Sequence changes in a minibinder against a Moraxella SirA family protein

The target was a SirA family protein from Moraxella.

Target sequence: MNLSISQHLQNLADFQHDWQMFAINLPNLGMDHLPTNLLPTNPLHIEQYVNGKNLTCPMPLLKLKMALKISTIGNAVYLTATDPNSTHDILAFCRHAGHMCYSTSVIDGKTCVIDGKVGNDKCEIFNFLIVKNS

Starting binder sequence: SLAEEVEDFMKYLYEEIEELLEEVKDEELRKEIEYLLNQLKELMKFFEEYEEDEWSEEDLRWMLAYLEGLHPQYRKVYERFIENQ

In silico complex, binder last:
Amino acid sequence: MNLSISQHLQNLADFQHDWQMFAINLPNLGMDHLPTNLLPTNPLHIEQYVNGKNLTCPMPLLKLKMALKISTIGNAVYLTATDPNSTHDILAFCRHAGHMCYSTSVIDGKTCVIDGKVGNDKCEIFNFLIVKNS
Amino acid sequence: SLAEEVEDFMKYLYEEIEELLEEVKDEELRKEIEYLLNQLKELMKFFEEYEEDEWSEEDLRWMLAYLEGLHPQYRKVYERFIENQ
């Protein structure tokens, strides 16, 4: 995987935490979890980060739409979310808009807040790489 | 304008939820109210990050739909508060 990350993102604590958990799992996911065309254009540049954790749908999607408006074609937005419905909304949006979207989930060792209540289970965090197509 | 509708709706809900939070003492119910308030505060912060002309009509309609979804959730919490009195 050949990735680069904008400098301003590397200084954000939330980005560093989310990205470290996601990046550890990238080699284990294999090539068939990423669209083939992400690999030929190297490096894939992560330009934007959207922290959608602990927000209900459709707020993470709205934040993504605004991030994509100022994103460079061919570069990626990295988005994290905790609402399971975000996966459906974001994938549907990307499919309609023609953006490539890779998604997976990671289990954080912390409990998270779901619908105003702290869960007993470890928090599942949904990770998205969205490549702006046009 | 549609942006004024969004802003007015946000301000209305914010005042209603804040007022309810000041009255409710039950901790579980307070956590539910704080969750709703946080969802609204995040939208308000996001709305202020951009100039009005940077929002499309579609964006503003998504915000209205989000607020319309929060309103019934607030009402349900309010009804539970009244019922517990």
């Amino acid at each position: 995987m050949n990735l680069s990350i904008s400098q301003h993102l590397q200084n954000l604590a939330d980005f560093q935490h989310d990205w470290q958990m996601f990046a550890i799992n990238l080699p284990n996911l294999g090539m068939d979890h990423l669209p083939t065309n992400l690999l030929p254009t190297n490096p894939l540049h992560i330009e934007q980060y959207v922290n959608g954790k602990n927000l209900t749908c459709p707020m993470p999607l709205l934040k993504l739409k605004m991030a994509l408006k100022i994103s460079t074609i061919g570069n990626a937005v990295y988005l994290t979310a905790t609402d399971p419905n975000s996966t459906h909304d974001i994938l549907a949006f990307c499919r309609h808009a023609g953006h490539m979207c890779y998604s997976t989930s990671v289990i954080d060792g912390k409990t998270c807040v779901i619908d105003g209540k702290v869960g007993n289970d470890k928090c599942e965090i949904f990770n998205f790489l969205i490549v702006k197509n046009s | 304008s549609l942006a004024e509708e969004v802003e007015d709706f946000m301000k209305y809900l914010y005042e209603e939820i804040e007022e309810l939070l000041e009255e409710v003492k039950d901790e579980e119910l307070r956590k539910e109210i704080e969750y709703l308030l946080n969802q609204l505060k995040e939208l308000m912060k996001f709305f202020e990050e951009y100039e009005e002309d940077e929002w499309s009509e579609e964006d503003l309609r998504w915000m209205l739909a989000y607020l319309e979804g929060l309103h019934p959730q607030y009402r349900k919490v309010y009804e539970r508060f009244i019922e517990n009195q």

All structures and binding effects described here were predicted by computation, and none was measured.

The first design introduced D59S into the starting binder, which served as the reference, and predicted affinity fell. Asp59, on the binder's third helix, had formed salt bridges with target Lys65 and Lys69. Serine is shorter and uncharged, so the loss of this charge pairing was a likely cause, although the new complex was too uncertain to inspect.

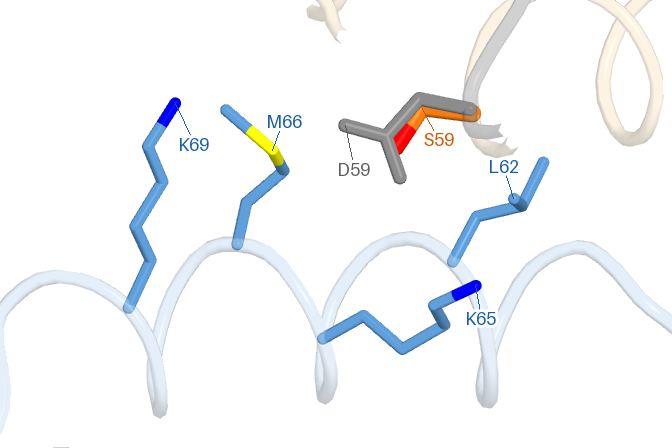
D59S is shown with target Leu62, Lys65, Met66 and Lys69, with the old side chain in gray, the new one in orange and the target residues in blue. Throughout, dashed lines are the polar contacts of just the one model drawn; the discussion ignores those that don't recur across predictions.

N38A and Q39D, made together on the second helix, lowered predicted affinity. Binder Asn38 had only grazed target Asn54, whereas binder Gln39 had hydrogen-bonded to the backbone of target Asn54 and Thr56 and rested against Leu55. Aspartate has less reach than glutamine and lacks its amide donor, which may have mattered. However, the binder could not be placed reliably, and the two changes were not separated.

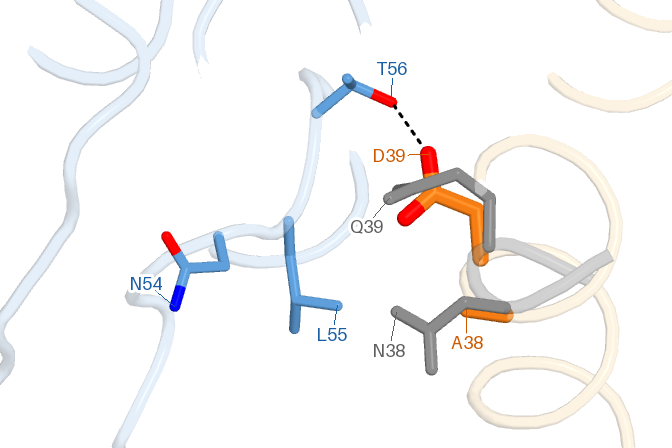
Q39D and N38A are shown with target Asn54, Leu55 and Thr56.

With E28R, also on the second helix, predicted affinity was about the same. Neither glutamate nor arginine kept a lasting contact with the target, which probably explained why the charge reversal was tolerated. The change was not kept.

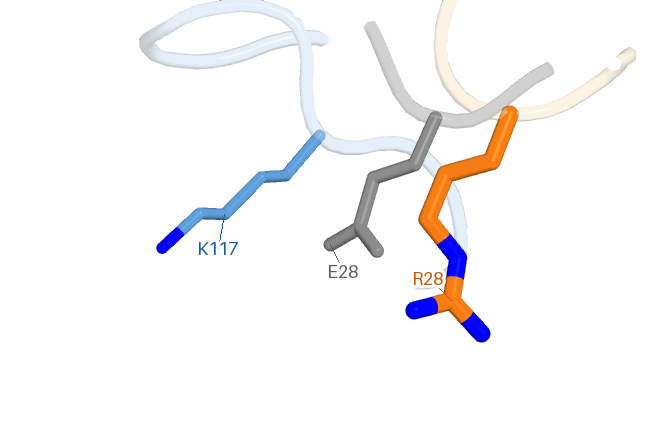
E28R is shown with target Lys117.

The next design combined Y50Q and Y66H, and its predicted affinity was lower. Tyr50, in a binder loop, had lain against target Met66, and Tyr66, on the binder's third helix, had covered target Cys57, Pro58 and Met59. Smaller, more polar side chains may have suited these nonpolar surfaces less well, but no dependable binding geometry emerged, and either change could have been responsible.

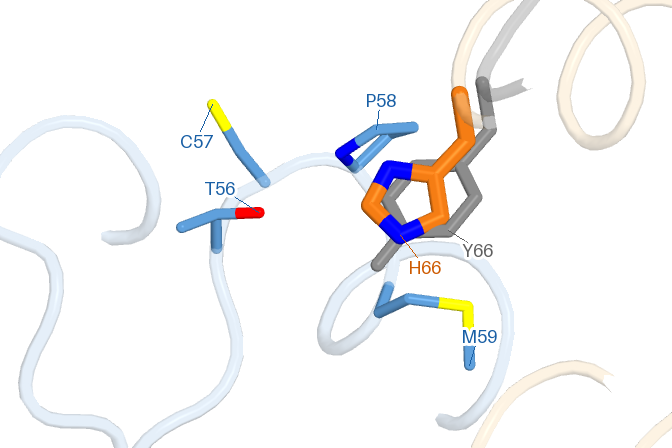
Y66H is shown with target Thr56, Cys57, Pro58 and Met59.

When E42Y was paired with F46I, predicted affinity fell. On the binder's second helix, Glu42 had contacted target Leu55, and Phe46 had sat against target Met59, Leu62, Lys63 and Met66. Isoleucine branches close to the backbone and might have fitted that patch poorly, or the tyrosine might have been too bulky. The modelled complex was too uncertain to distinguish these possibilities.

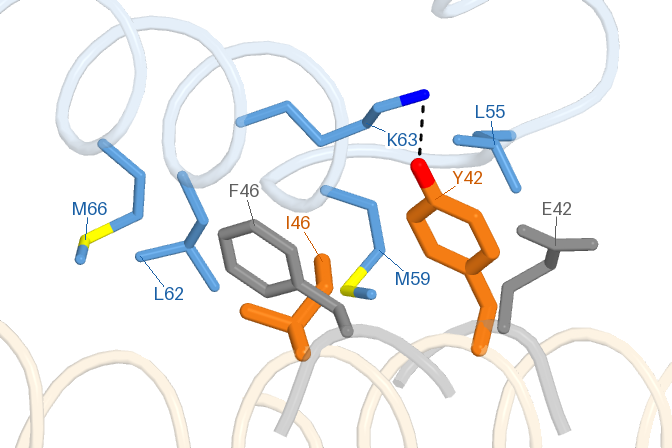
F46I and E42Y are shown with target Leu55, Met59, Leu62, Lys63 and Met66.

E28Q left predicted affinity essentially unchanged. The binder's glutamine brushed target Gly116 and Lys117, where glutamate had made no persistent contact, but so marginal an interaction appeared to add little. The starting binder remained the reference.

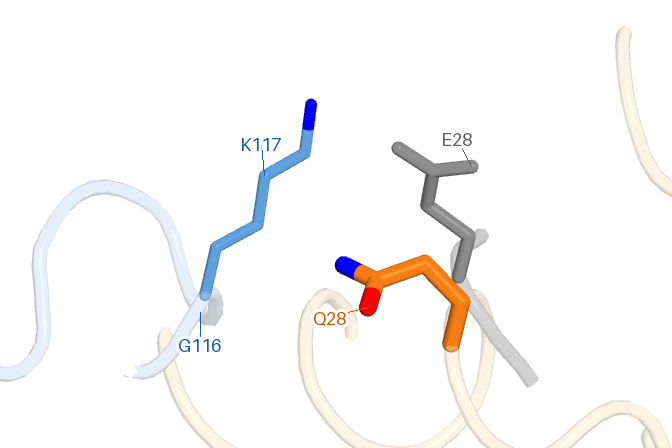
E28Q is shown with target Gly116 and Lys117.

A design carrying Y35N and Y66L had lower predicted affinity. Tyr35, on the binder's second helix, had leaned on target Val113, Asp115 and Gly116, while binder Tyr66 had met the patch around target Pro58. Both aromatic rings were replaced by shorter side chains, which may have cost packing at either site. Without a reliable arrangement of the two chains, the new contacts could not be assessed.

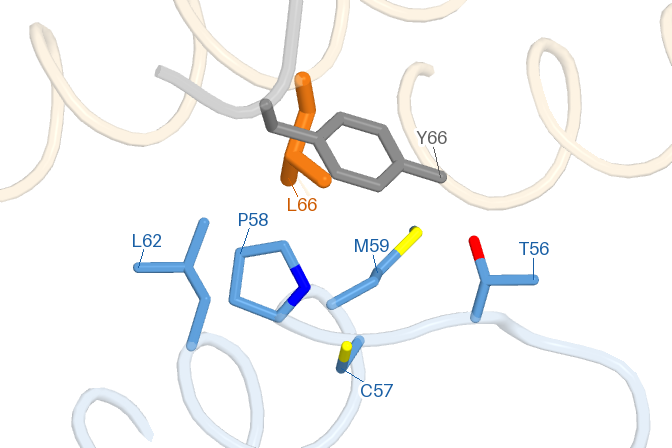
Y66L is shown with target Thr56, Cys57, Pro58, Met59 and Leu62.

Y35D alone gave about the same predicted affinity as the reference. The aspartate still touched target Val113 but no longer Asp115 or Gly116, and binder Gln39 lost its hydrogen bond to the backbone of target Asn54 and its contact with Leu55. These losses did not explain the neutral result, which suggested that the tyrosine was dispensable in this background. The change was not carried forward.

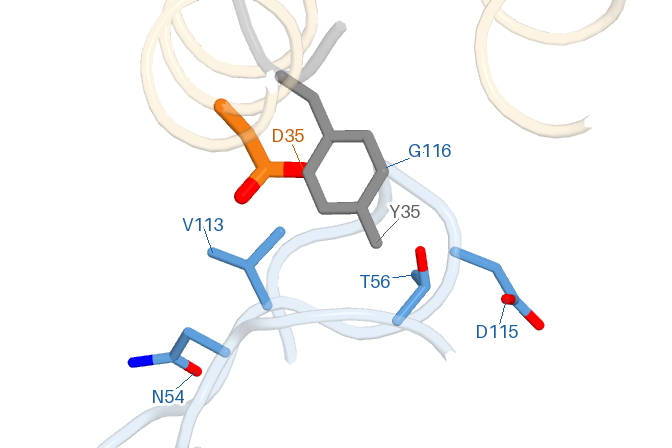
Y35D is shown with target Asn54, Thr56, Val113, Asp115 and Gly116.

E32Q and F46L were then made together, and predicted affinity rose. On the binder's second helix, Glu32 had made a glancing contact with target Gly116 that glutamine did not maintain. Binder Leu46 met the same target residues as phenylalanine had: Met59, Leu62, Lys63 and Met66. Leucine may have fitted this largely nonpolar patch more comfortably than a rigid ring, although this design alone could not assign the gain. It became the reference, with both changes retained.

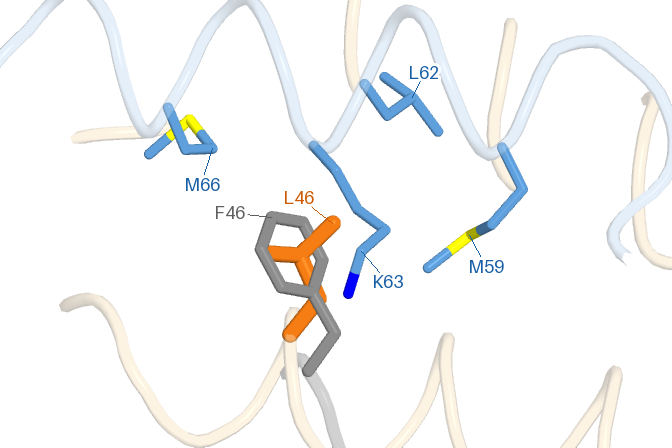
F46L is shown with target Met59, Leu62, Lys63 and Met66.

Adding M63F to the new reference lowered predicted affinity. Met63, on the binder's third helix, had lightly touched target Leu62, whereas phenylalanine found no stable partner on the target. Elsewhere, binder Tyr66 gained a hydrogen bond to target Thr56. These small shifts did not clearly account for the decline, and methionine was retained.

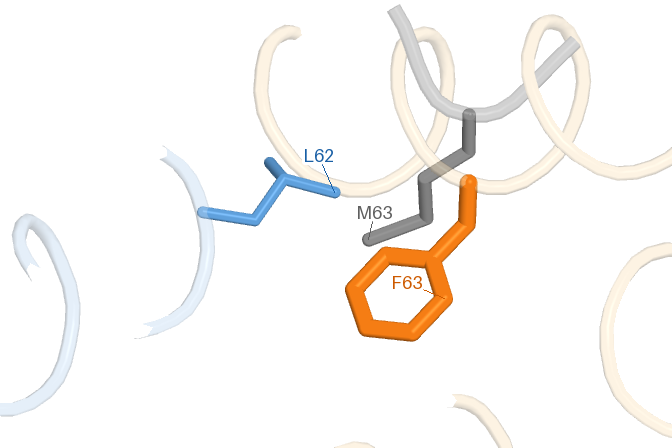
M63F is shown with target Leu62.

After E54V, in the loop between the binder's second and third helices, predicted affinity held roughly level. The backbone hydrogen bond to target Lys69 persisted, as might be expected of a bond that needs no particular side chain. Valine also settled against that lysine, without evident benefit, and was not adopted.

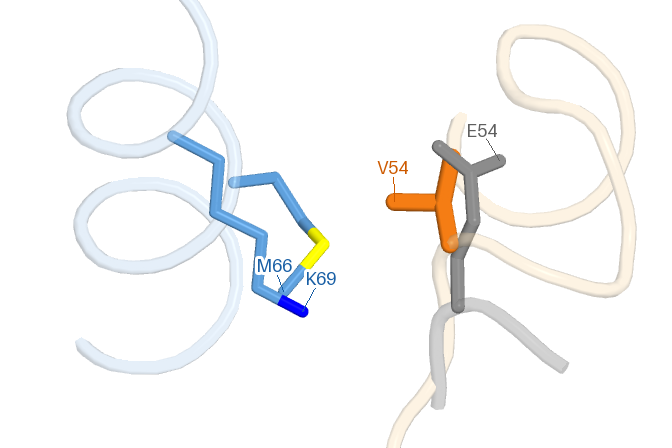
E54V is shown with target Met66 and Lys69.

Q32E restored the starting residue at binder position 32, and predicted affinity stayed about the same. The faint contact with target Gly116 returned, and binder Asp59 and Met63 gained packing against target Leu62. Because this design differed from the starting binder only by F46L, it pointed to the leucine as the source of the earlier gain. The reference kept Gln32.

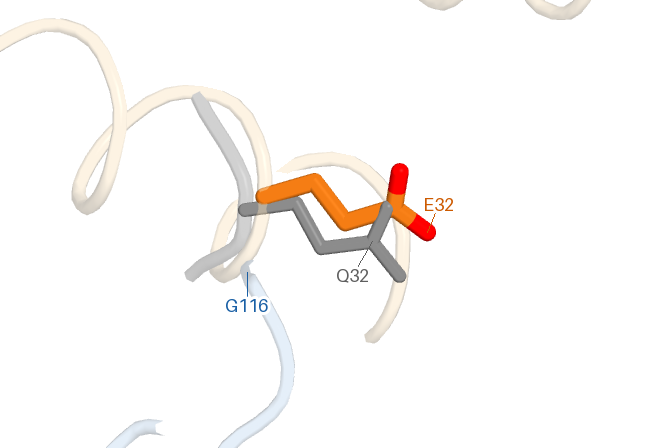
Q32E is shown with target Gly116.

Y35N combined with D59T gave lower predicted affinity. In the reference, binder Tyr35 contacted target Val113, Asp115 and Gly116 and hydrogen-bonded to the Asp115 backbone, while binder Asp59 formed a salt bridge with target Lys65. The altered binder had no well-defined position on the target. Since Y35D had been tolerated and D59S had not, loss of the charge at position 59 was a plausible cause, though a cost from Y35N could not be excluded.

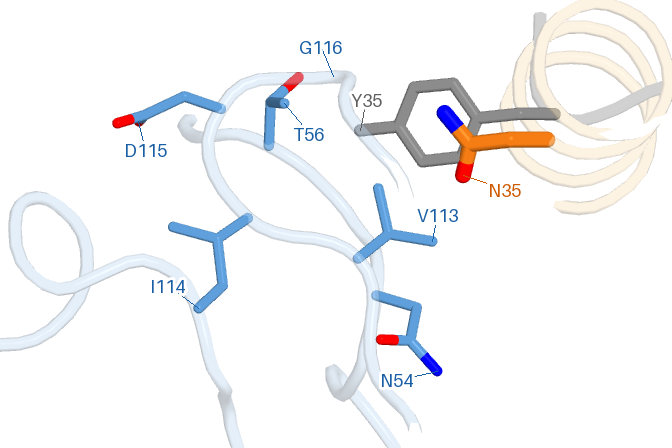
Y35N is shown with target Asn54, Thr56 and Val113 through Gly116.

With Y35F and Y66M, predicted affinity rose sharply. Binder Phe35 lay against target Thr56, giving up the tyrosine's contacts with target Val113, Asp115 and Gly116, including the hydrogen bond. The binder's new Met66 preserved contact with target Pro58 and Met59 and also reached Leu62. Binder Asp59 gained contact with target Leu62 as well, while binder Leu46 lost contact with target Met59. Both changes removed a hydroxyl group, and flexible methionine may have followed the nonpolar surface more closely than tyrosine, but their contributions were not separated. This design became the reference.

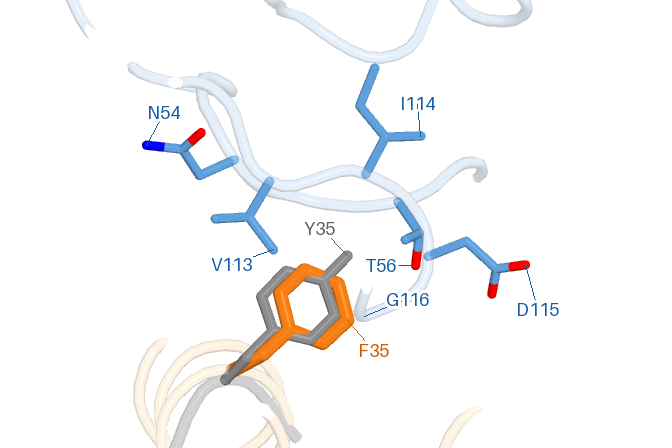
Y35F is shown with target Asn54, Thr56 and Val113 through Gly116.

The following design carried L46F and D53E, and its predicted affinity was far lower. Position 53, in the binder's loop, had no sustained target contact with either acidic residue. Binder Phe46 kept the leucine's contacts with target Leu62, Lys63 and Met66 and regained Met59, but binder Trp62 lost its packing against target Lys65. The larger ring may have disturbed the fit nearby despite touching more of the target. That reading agreed with the earlier preference for leucine, although D53E was not tested alone. Neither change was kept.

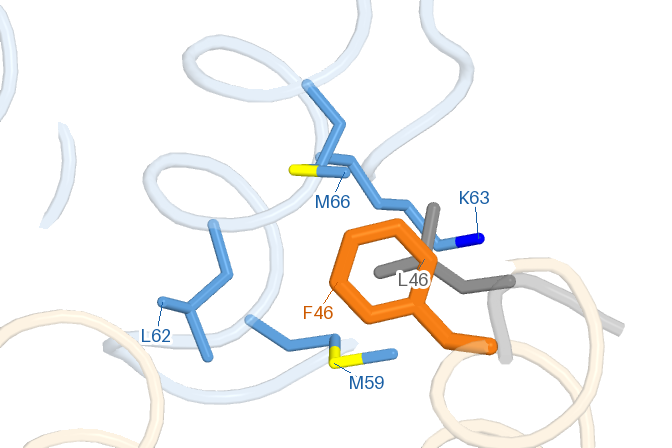
L46F is shown with target Met59, Leu62, Lys63 and Met66.

N38Y, on the second helix, gave higher predicted affinity. Binder Asn38 had only skimmed target Asn54 and Leu55, whereas tyrosine packed against both. The larger aromatic side chain probably covered a part of this target loop that asparagine could scarcely reach. The change was retained.

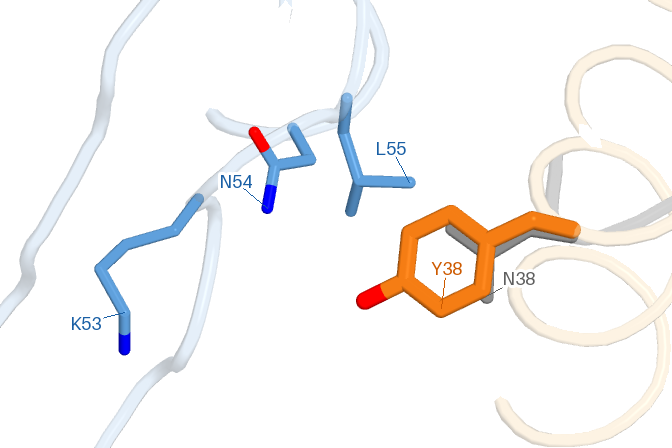
N38Y is shown with target Lys53, Asn54 and Leu55.

This last design was the best overall. It carried E32Q, Y35F, N38Y, F46L and Y66M, its interface was modelled with confidence, and its predicted affinity was far higher than that of the starting binder.

Final binder sequence: SLAEEVEDFMKYLYEEIEELLEEVKDEELRKQIEFLLYQLKELMKLFEEYEEDEWSEEDLRWMLAMLEGLHPQYRKVYERFIENQ

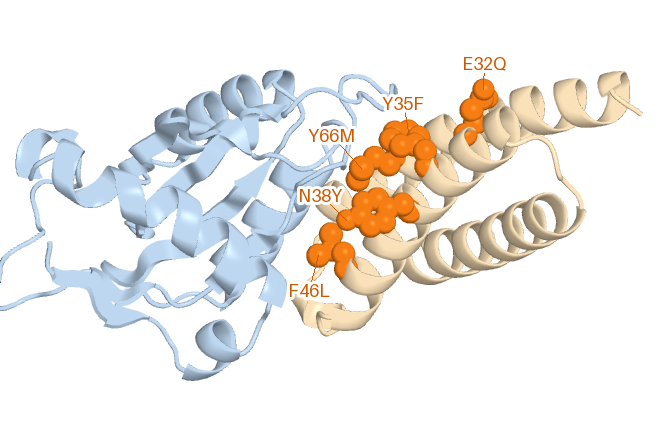
The whole final complex is shown with the target in pale blue, the binder in pale orange and the side chains that differ from the start as orange spheres.

Taken together, the predictions favored nonpolar side chains of suitable shape against target Pro58, Met59, Leu62 and Met66. Leucine was preferred to phenylalanine at binder position 46, and methionine at binder position 66 was favored jointly with phenylalanine at 35, which in the final complex touched target Thr56, Val113 and Gly116. Binder Leu43, Tyr50, Trp55 and Trp62 completed the nonpolar face, although none was varied on its own. Along the target loop from Asn54 to Thr56, the favored arrangement was a tyrosine at binder position 38 beside a hydrogen-bonding glutamine at 39. Acidic binder residues met the target's lysines, with Glu42 pairing with Lys63, Glu58 with Lys65, and Asp59 with Lys65 and Lys69. Of these three, only Asp59 had support from a single change.

The predictions disfavored serine at binder position 59 and phenylalanine at 63, as well as a return to phenylalanine at 46. They also disfavored the pairs N38A with Q39D, Y50Q with Y66H, E42Y with F46I, and Y35N with either Y66L or D59T, without establishing which member carried the cost. Binder positions 28, 32 and 54 tolerated the changes tried. Overall, predicted affinity was highest when the salt bridges and backbone hydrogen bonds were preserved around well-fitted nonpolar side chains, and added bulk did not by itself ensure a gain.